Antibody Fv substitutions against a bifunctional acyl-ACP synthetase

This site asks a binder to cover a small hydrophobic patch of methionine, leucine and alanine on a helical surface while also satisfying the charged and polar groups around it. The target is the bifunctional acyl-[acyl carrier protein] synthetase/2-acylglycerophosphoethanolamine acyltransferase of Gammaproteobacteria, possibly just one domain of it. All structures and binding outcomes here are computed, not measured.

Target sequence: MLLIAKVFATIKGRVKRFAKIAGEMVSLESVEQLAAKASEGNHAVVAVNDPRRGESLVLFTTDKQLDRSMLSALAKSTGVAEIAVPKDIRFLKEIPVLGSGKTDFVSLKQLAEQENN

Starting Fv: VH: EVQLQESGPSLVKPSQTLSLTCSVTGDSVRNADWSWIRKFPGNKLEYMGYIDGSGQQYYHPSLKSRISITRDTSKNQHYLQLSSVTTEDTATYYCANLWRNYWGEGTLVTVSA VL: DIVLTQSPATLSVTPGDSVSLSCRASQSVDILFHWYQQKSHESPRLLIKYAKYRSSGIPSRFSGSGSGTDFTLSINSVETEDFGMYFCQQFYNDIWTFGGGTKLEIK

This is the structural model for those sequences.
Amino acid sequence: MLLIAKVFATIKGRVKRFAKIAGEMVSLESVEQLAAKASEGNHAVVAVNDPRRGESLVLFTTDKQLDRSMLSALAKSTGVAEIAVPKDIRFLKEIPVLGSGKTDFVSLKQLAEQENN
Amino acid sequence: EVQLQESGPSLVKPSQTLSLTCSVTGDSVRNADWSWIRKFPGNKLEYMGYIDGSGQQYYHPSLKSRISITRDTSKNQHYLQLSSVTTEDTATYYCANLWRNYWGEGTLVTVSA
Amino acid sequence: DIVLTQSPATLSVTPGDSVSLSCRASQSVDILFHWYQQKSHESPRLLIKYAKYRSSGIPSRFSGSGSGTDFTLSINSVETEDFGMYFCQQFYNDIWTFGGGTKLEIK
Repeated sequence: MLLIAKVFATIKGRVKRFAKIAGEMVSLESVEQLAAKASEGNHAVVAVNDPRRGESLVLFTTDKQLDRSMLSALAKSTGVAEIAVPKDIRFLKEIPVLGSGKTDFVSLKQLAEQENN
Repeated sequence: EVQLQESGPSLVKPSQTLSLTCSVTGDSVRNADWSWIRKFPGNKLEYMGYIDGSGQQYYHPSLKSRISITRDTSKNQHYLQLSSVTTEDTATYYCANLWRNYWGEGTLVTVSA
Repeated sequence: DIVLTQSPATLSVTPGDSVSLSCRASQSVDILFHWYQQKSHESPRLLIKYAKYRSSGIPSRFSGSGSGTDFTLSINSVETEDFGMYFCQQFYNDIWTFGGGTKLEIK
């Protein structure tokens, strides 16, 4: 049971790169792919809790010019739902990485949970 | 640093198939969209088509009957084939990733008897 | 197909002049629209992305405006390095297209 749940959680952990926004399931990787089409920069998307919608998206980007209008226009033209377009877009000089070189989503989620005061 | 390099013959006879290779270094052809564009002697650009990250092709309708864009992820290459060429296919051919603004240097292909 | 019509076909100017290049789409492309410069023997150079944002390294004398169907590239005080071909490009649908180009040449 525990080992099966761990293997399933590992498989689901790859699928944990999803958010439920206003009742709809959104792939975080697909949102990152949308951002990659909009901008030459590096991008990472995490989900945070949202009292009104269940979850909401935070997009971190190294491109200061990337804004929601670019993402919204691309989403509309490619049939991506508007709910999958991040409203919270934050600039980072670089996307944090782990020792392996892979994106540090734990650090990014912690940053995303911090309010922009 | 990402680099794209076109290679293939510079001269092709009419009715033959033009075959070009784009070699990509510094990034993977997997999960990316790779385009072919050509520039005619009169300075007109034509978007020929692309292959997306899943391997699906999108071709300009005017070329759909003659064009094939394919890839080999193990060699990190993508390919253009254009069949039944005529002298009107003489152009400089570019491979590109337009989303990331990566362009090859271009290769001139002349179609002549 | 979405047709992009660039005007004028040729624009002859003296360095220091300010100019505007026009591109009109046959249907709305929203802001999914780029401007490129291409000099002889070079690959196209992305100038303006999403109708109005300068690409990295592009001088501030270049600016873009418009959305939907009517787009303008402006060059304030043309420099000698600016002569060459200018292309608009749309990527609104699966079939991307370029405009016919505007040649900017010295008078």

HC and LC mark the binder's heavy and light chains, and residues without either label belong to the target. Numbering runs sequentially along each chain. At the start, LC Leu32, LC Tyr50 and HC Trp99 gather around Leu74, while HC Arg100 and HC Asn101 meet Glu40.

For the LC Ile31→Val + LC Tyr53→Ser variant, predicted binding is far worse. LC Ile31 normally rests against Ser69 and Ala73, while LC Tyr53 covers Gln65 and Met70 and hydrogen-bonds to Asp67. The variant has no reliable placement, plausibly because both smaller side chains give up packing.

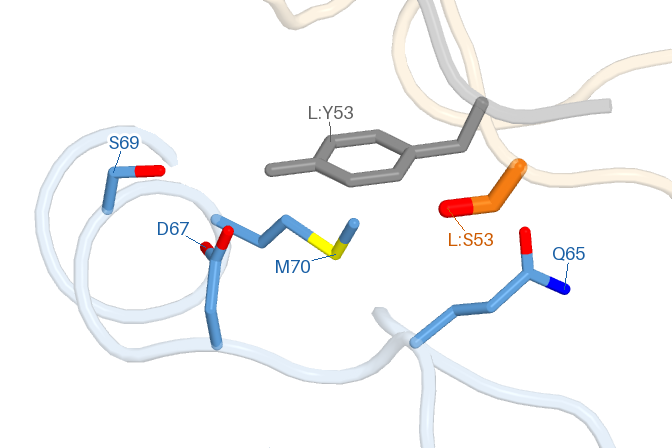
LC Tyr53→Ser, with the old side chain gray, the new one orange, and target Gln65, Asp67, Ser69 and Met70 blue. In every panel, a dashed line is a polar contact in that particular model; the text counts only contacts that most of the models share.

Edited by LC Leu32→Phe + LC Tyr53→Phe, the starting design is expected to bind much less strongly. No dependable complex emerges. The first ring may crowd Ala73 and Leu74, where leucine fits, and the second lacks the hydroxyl that bonds to Asp67.

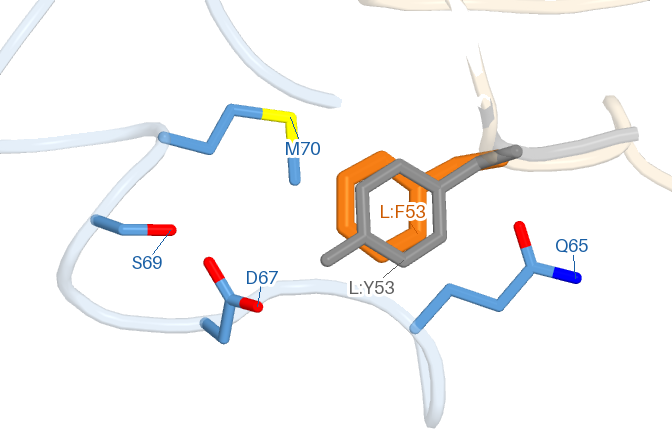
LC Tyr53→Phe beside Gln65, Asp67, Ser69 and Met70.

With HC Asn101→Phe + LC Asn93→Gln applied, modelled binding is enhanced. The HC Asn101 hydrogen bond to Glu40 disappears, and neither new residue holds a steady contact. HC Arg100 gains a hydrogen bond to the Ala36 backbone, while LC Lys49 loses its salt bridge to Asp63 and LC Tyr50 leaves Ala38. These contacts do not readily explain the gain. Both substitutions are carried forward.

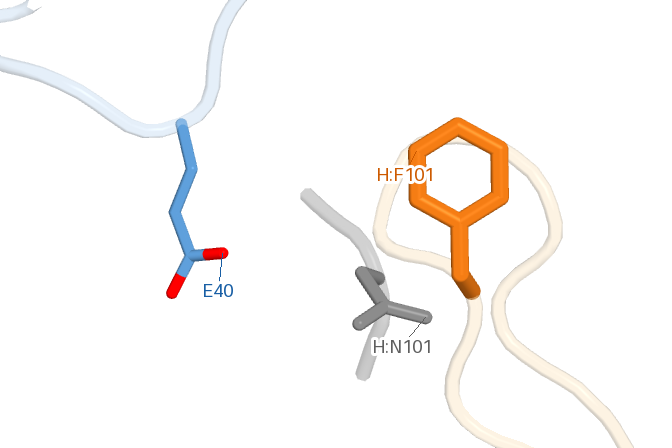
HC Asn101→Phe beside Glu40.

After HC Arg100→Gln + LC Asp30→Ile + LC Tyr53→Trp, predicted affinity is far lower than for the best design so far. The replaced residues contact Ala36 and Glu40, Ala73, and Asp67 and Met70, respectively, and the variant finds no convincing position. Losing the tyrosine hydroxyl may again matter, but the three effects cannot be separated.

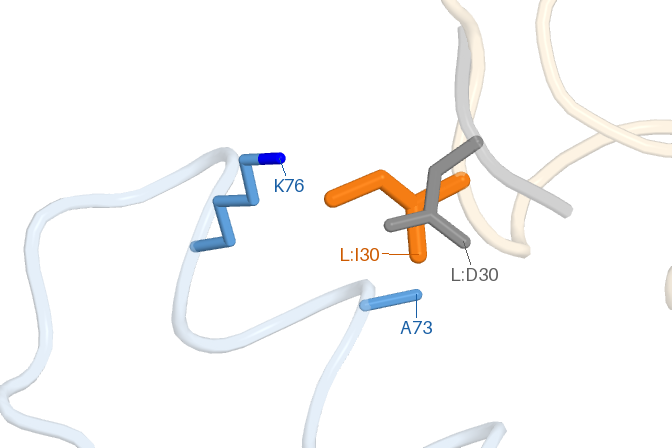
LC Asp30→Ile near Ala73 and Lys76, overlaid on the earlier design's pose.

After HC Trp99→Gln + HC Arg100→Tyr, the binder shows a computed loss in affinity relative to the best design so far. Tryptophan lies against Lys37 and Leu74, whereas glutamine only grazes Lys37. The new tyrosine keeps the Ala36 backbone bond and contacts Ser39 and Glu40, and HC Tyr102 also reaches Glu40, so the missing indole is the likelier cause.

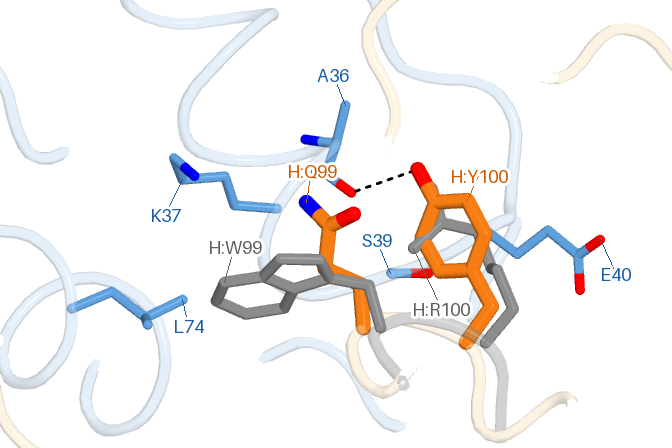
HC Trp99→Gln + HC Arg100→Tyr among Ala36, Lys37, Ser39, Glu40 and Leu74.

For the LC Leu32→Tyr + LC Lys49→Thr variant, the interface is predicted to bind far worse. No trustworthy arrangement is found. Tyrosine may be too bulky for the leucine's place on Ala73 and Leu74, and threonine is probably too short to keep the lysine's hydrogen bond to Gln65.

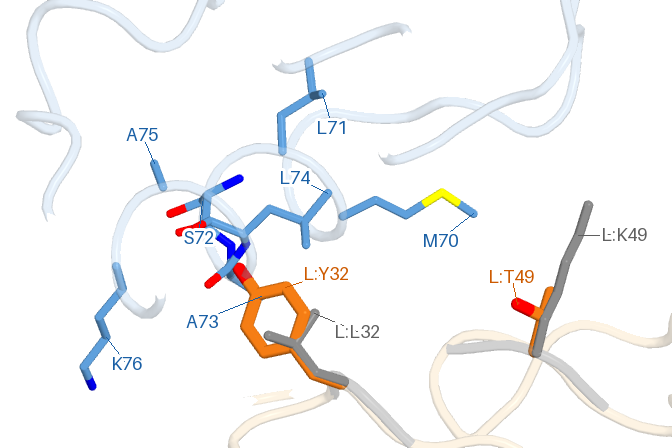
LC Leu32→Tyr + LC Lys49→Thr with target residues Met70 to Lys76, overlaid on the earlier design's pose.

Edited by HC Arg100→Leu + LC Tyr50→Asn, the binder is expected to hold the target much less strongly. It has no well-defined bound position. Leucine cannot offer a side-chain hydrogen bond to Ala36, and asparagine lacks the broad ring that covers Met70. Either loss could contribute.

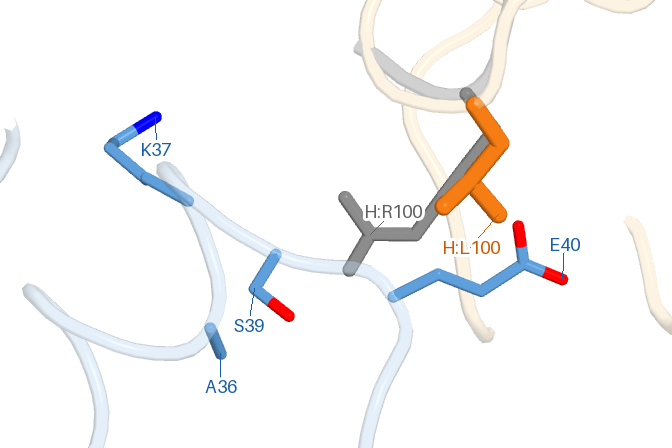
HC Arg100→Leu near Ala36, Lys37, Ser39 and Glu40, overlaid on the earlier design's pose.

With HC Arg100→Lys + LC Leu32→Ile applied, predicted binding is roughly maintained. Lysine keeps the Ala36 backbone bond but leaves Glu40, and isoleucine keeps Ala73 but leaves Leu74. A new salt bridge from HC Asp33 to Lys37 and contact between LC Phe91 and Ser77 may compensate. These conservative substitutions are not carried forward.

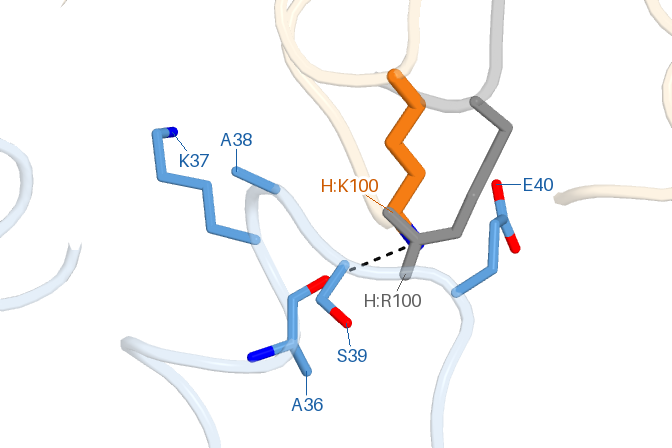
HC Arg100→Lys beside target residues Ala36 to Glu40.

After LC Leu32→Ile + LC Tyr92→Arg, computed affinity is lower. Here isoleucine retains both Ala73 and Leu74, but arginine fails to replace the tyrosine's contact with Ser77, which suggests that this is the costly change. Contacts gained by HC Asp33 with Lys37, HC Tyr102 with Glu40 and LC Phe91 with Ser77 apparently do not make up for it.

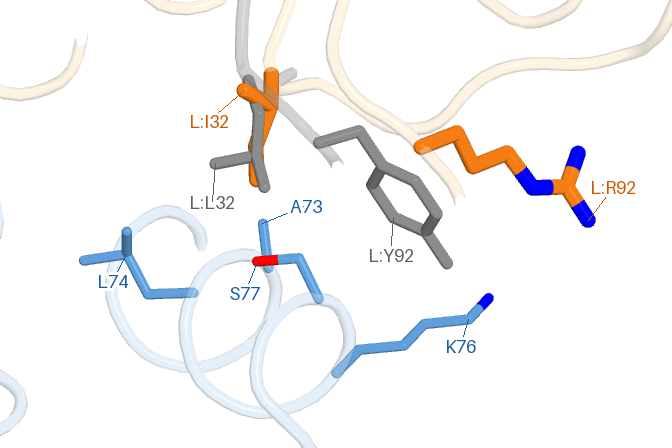
LC Leu32→Ile + LC Tyr92→Arg beside Ala73, Leu74, Lys76 and Ser77.

After LC Leu32→Tyr + LC Tyr92→Thr, the binder shows a large predicted loss in affinity against the best design so far. Its placement becomes uncertain, as in every variant with a ring at LC position 32. Crowding at Ala73 and Leu74 would fit that pattern, although removing the tyrosine from Ser77 may add to the loss.

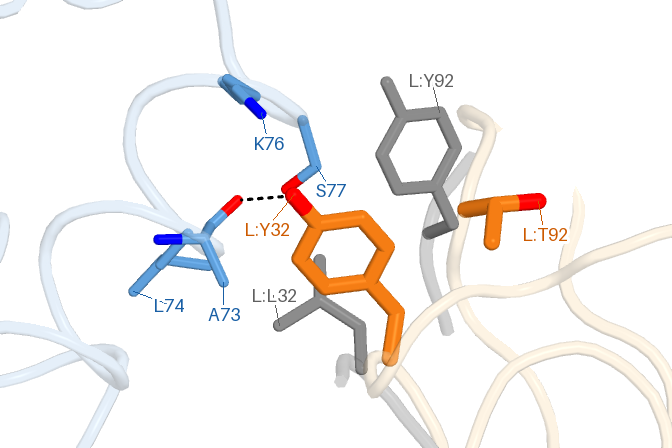
LC Leu32→Tyr + LC Tyr92→Thr beside Ala73, Leu74, Lys76 and Ser77.

For the HC Asp52→Ser + LC Lys49→Arg variant, modelled binding is better. The framework lysine hydrogen-bonds to Gln65. Arginine keeps that bond, lies against Gln65 and forms a salt bridge with Asp63, probably because its longer, broader side chain can span both. LC Asp94 also gains a salt bridge to Lys37. HC position 52 has no lasting contact before or after, though an indirect effect is possible. Both substitutions are kept.

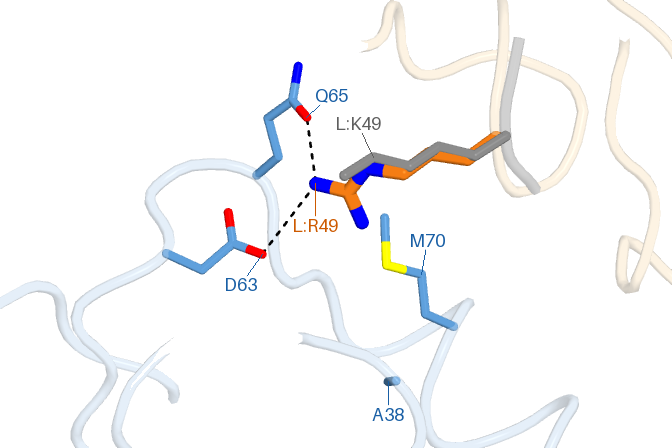
LC Lys49→Arg with Ala38, Asp63, Gln65 and Met70.

Edited by HC Arg100→Ile + LC Tyr50→Gly, this design is predicted to bind far less strongly. No reliable complex results. Glycine leaves no side chain to cover Met70 and Leu74, and isoleucine brings a branched hydrocarbon to the polar spot at Ala36 and Glu40, so both changes are plausible causes.

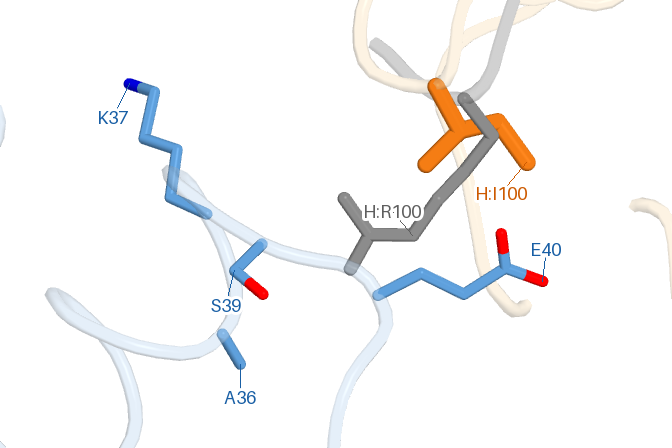
HC Arg100→Ile near Ala36, Lys37, Ser39 and Glu40, overlaid on the earlier design's pose.

With HC Trp99→Asp + LC Ile31→Gln + LC Tyr50→Ser applied, computed binding is reduced. The binder sits differently on the target. Instead of the tryptophan's contacts with Lys37 and Leu74, aspartate touches Leu98, hydrogen-bonds to Gly99 and Ser100, and pairs with Lys102. The two LC positions lose their hold on Ser69, Ala73, Met70 and Leu74. The new polar bonds seem a poor trade for that hydrophobic cover.

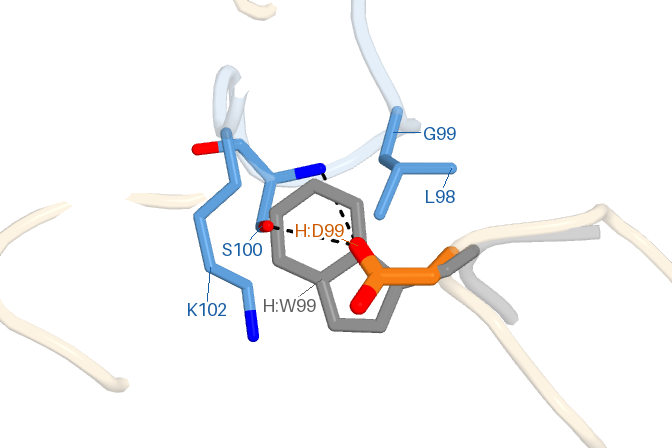
HC Trp99→Asp with target Leu98, Gly99, Ser100 and Lys102, the old binder overlaid on the new pose.

After LC Ile31→Val + LC Asp94→Thr, expected affinity is lower. Valine still touches Ser69 but no longer reaches Ala73, and neutral threonine gives up the salt bridge to Lys37. The LC Arg54 backbone also loses its hydrogen bond to Gln65. A new salt bridge between LC Asp30 and Lys76 appears insufficient to offset these losses.

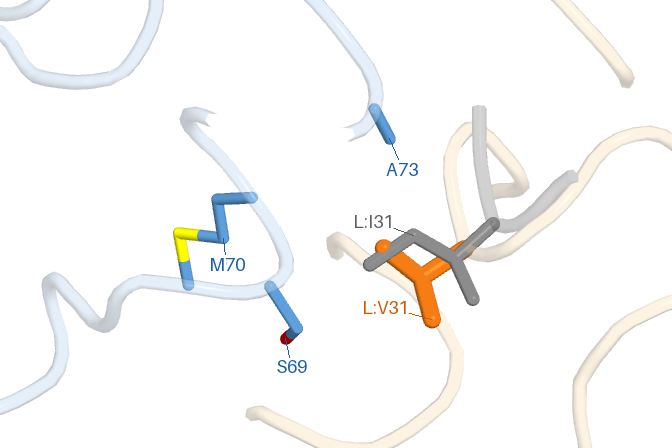
LC Ile31→Val beside Ser69, Met70 and Ala73.

After HC Gln57→Thr + HC Trp99→Tyr + HC Arg100→Tyr, the binder shows a predicted gain in affinity over the best design so far. HC Tyr99 gives up Leu74 but stays against Lys37 and adds a hydrogen bond to it. HC Tyr100 keeps the Ala36 bond and Glu40 contact while adding Ser39, and HC Tyr102 settles against Glu40. HC position 57 has no steady contact either way. Since HC Tyr100 also appears in the weaker variant with HC Gln99, a ring at HC position 99 probably matters, although the two designs differ elsewhere too. All three substitutions are kept.

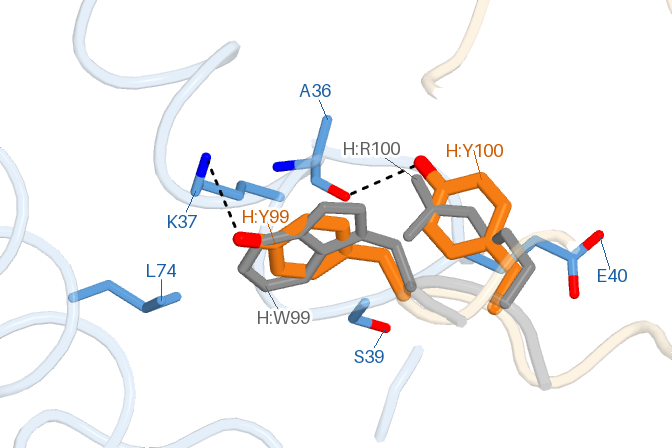
HC Trp99→Tyr + HC Arg100→Tyr among Ala36, Lys37, Ser39, Glu40 and Leu74.

The best design overall carries HC Asp52→Ser + HC Gln57→Thr + HC Trp99→Tyr + HC Arg100→Tyr + HC Asn101→Phe + LC Lys49→Arg + LC Asn93→Gln. Its interface is modelled with confidence, and it is predicted to bind far better than the start.

Final Fv: VH: EVQLQESGPSLVKPSQTLSLTCSVTGDSVRNADWSWIRKFPGNKLEYMGYISGSGQTYYHPSLKSRISITRDTSKNQHYLQLSSVTTEDTATYYCANLYYFYWGEGTLVTVSA VL: DIVLTQSPATLSVTPGDSVSLSCRASQSVDILFHWYQQKSHESPRLLIRYAKYRSSGIPSRFSGSGSGTDFTLSINSVETEDFGMYFCQQFYQDIWTFGGGTKLEIK

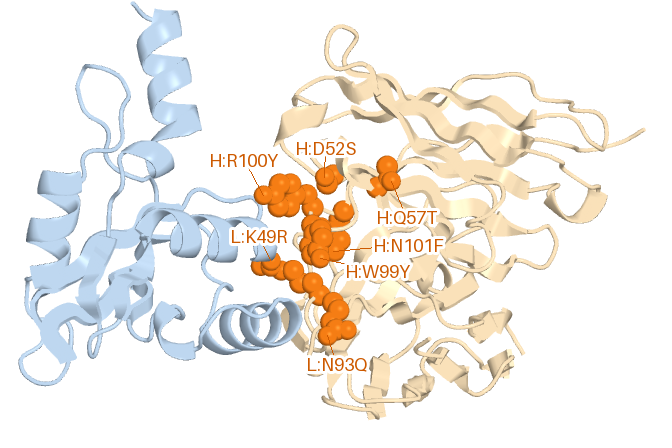
The final complex, with the target pale blue, the binder pale orange and side chains that differ from the start as orange spheres.

Because every variant combines substitutions, the preferences at single positions are inferences. Along Ser69, Met70, Ala73 and Leu74, the predictions favor isoleucine at LC 31, a medium aliphatic side chain at LC 32 and tyrosine at LC 50, flanked by LC Tyr53 bonding to Asp67 and LC Tyr92 against Ser77. At the rim they favor complementary charges, with LC Arg49 facing Asp63 and LC Asp94 facing Lys37. In the third HC loop they favor an aromatic ring at position 99 against Lys37, and a long hydrogen-bond donor such as tyrosine, arginine or lysine at position 100 for the Ala36 backbone. They argue against rings at LC 32, shortening LC Ile31, replacing the three LC tyrosines, and putting a non-aromatic polar residue at HC 99.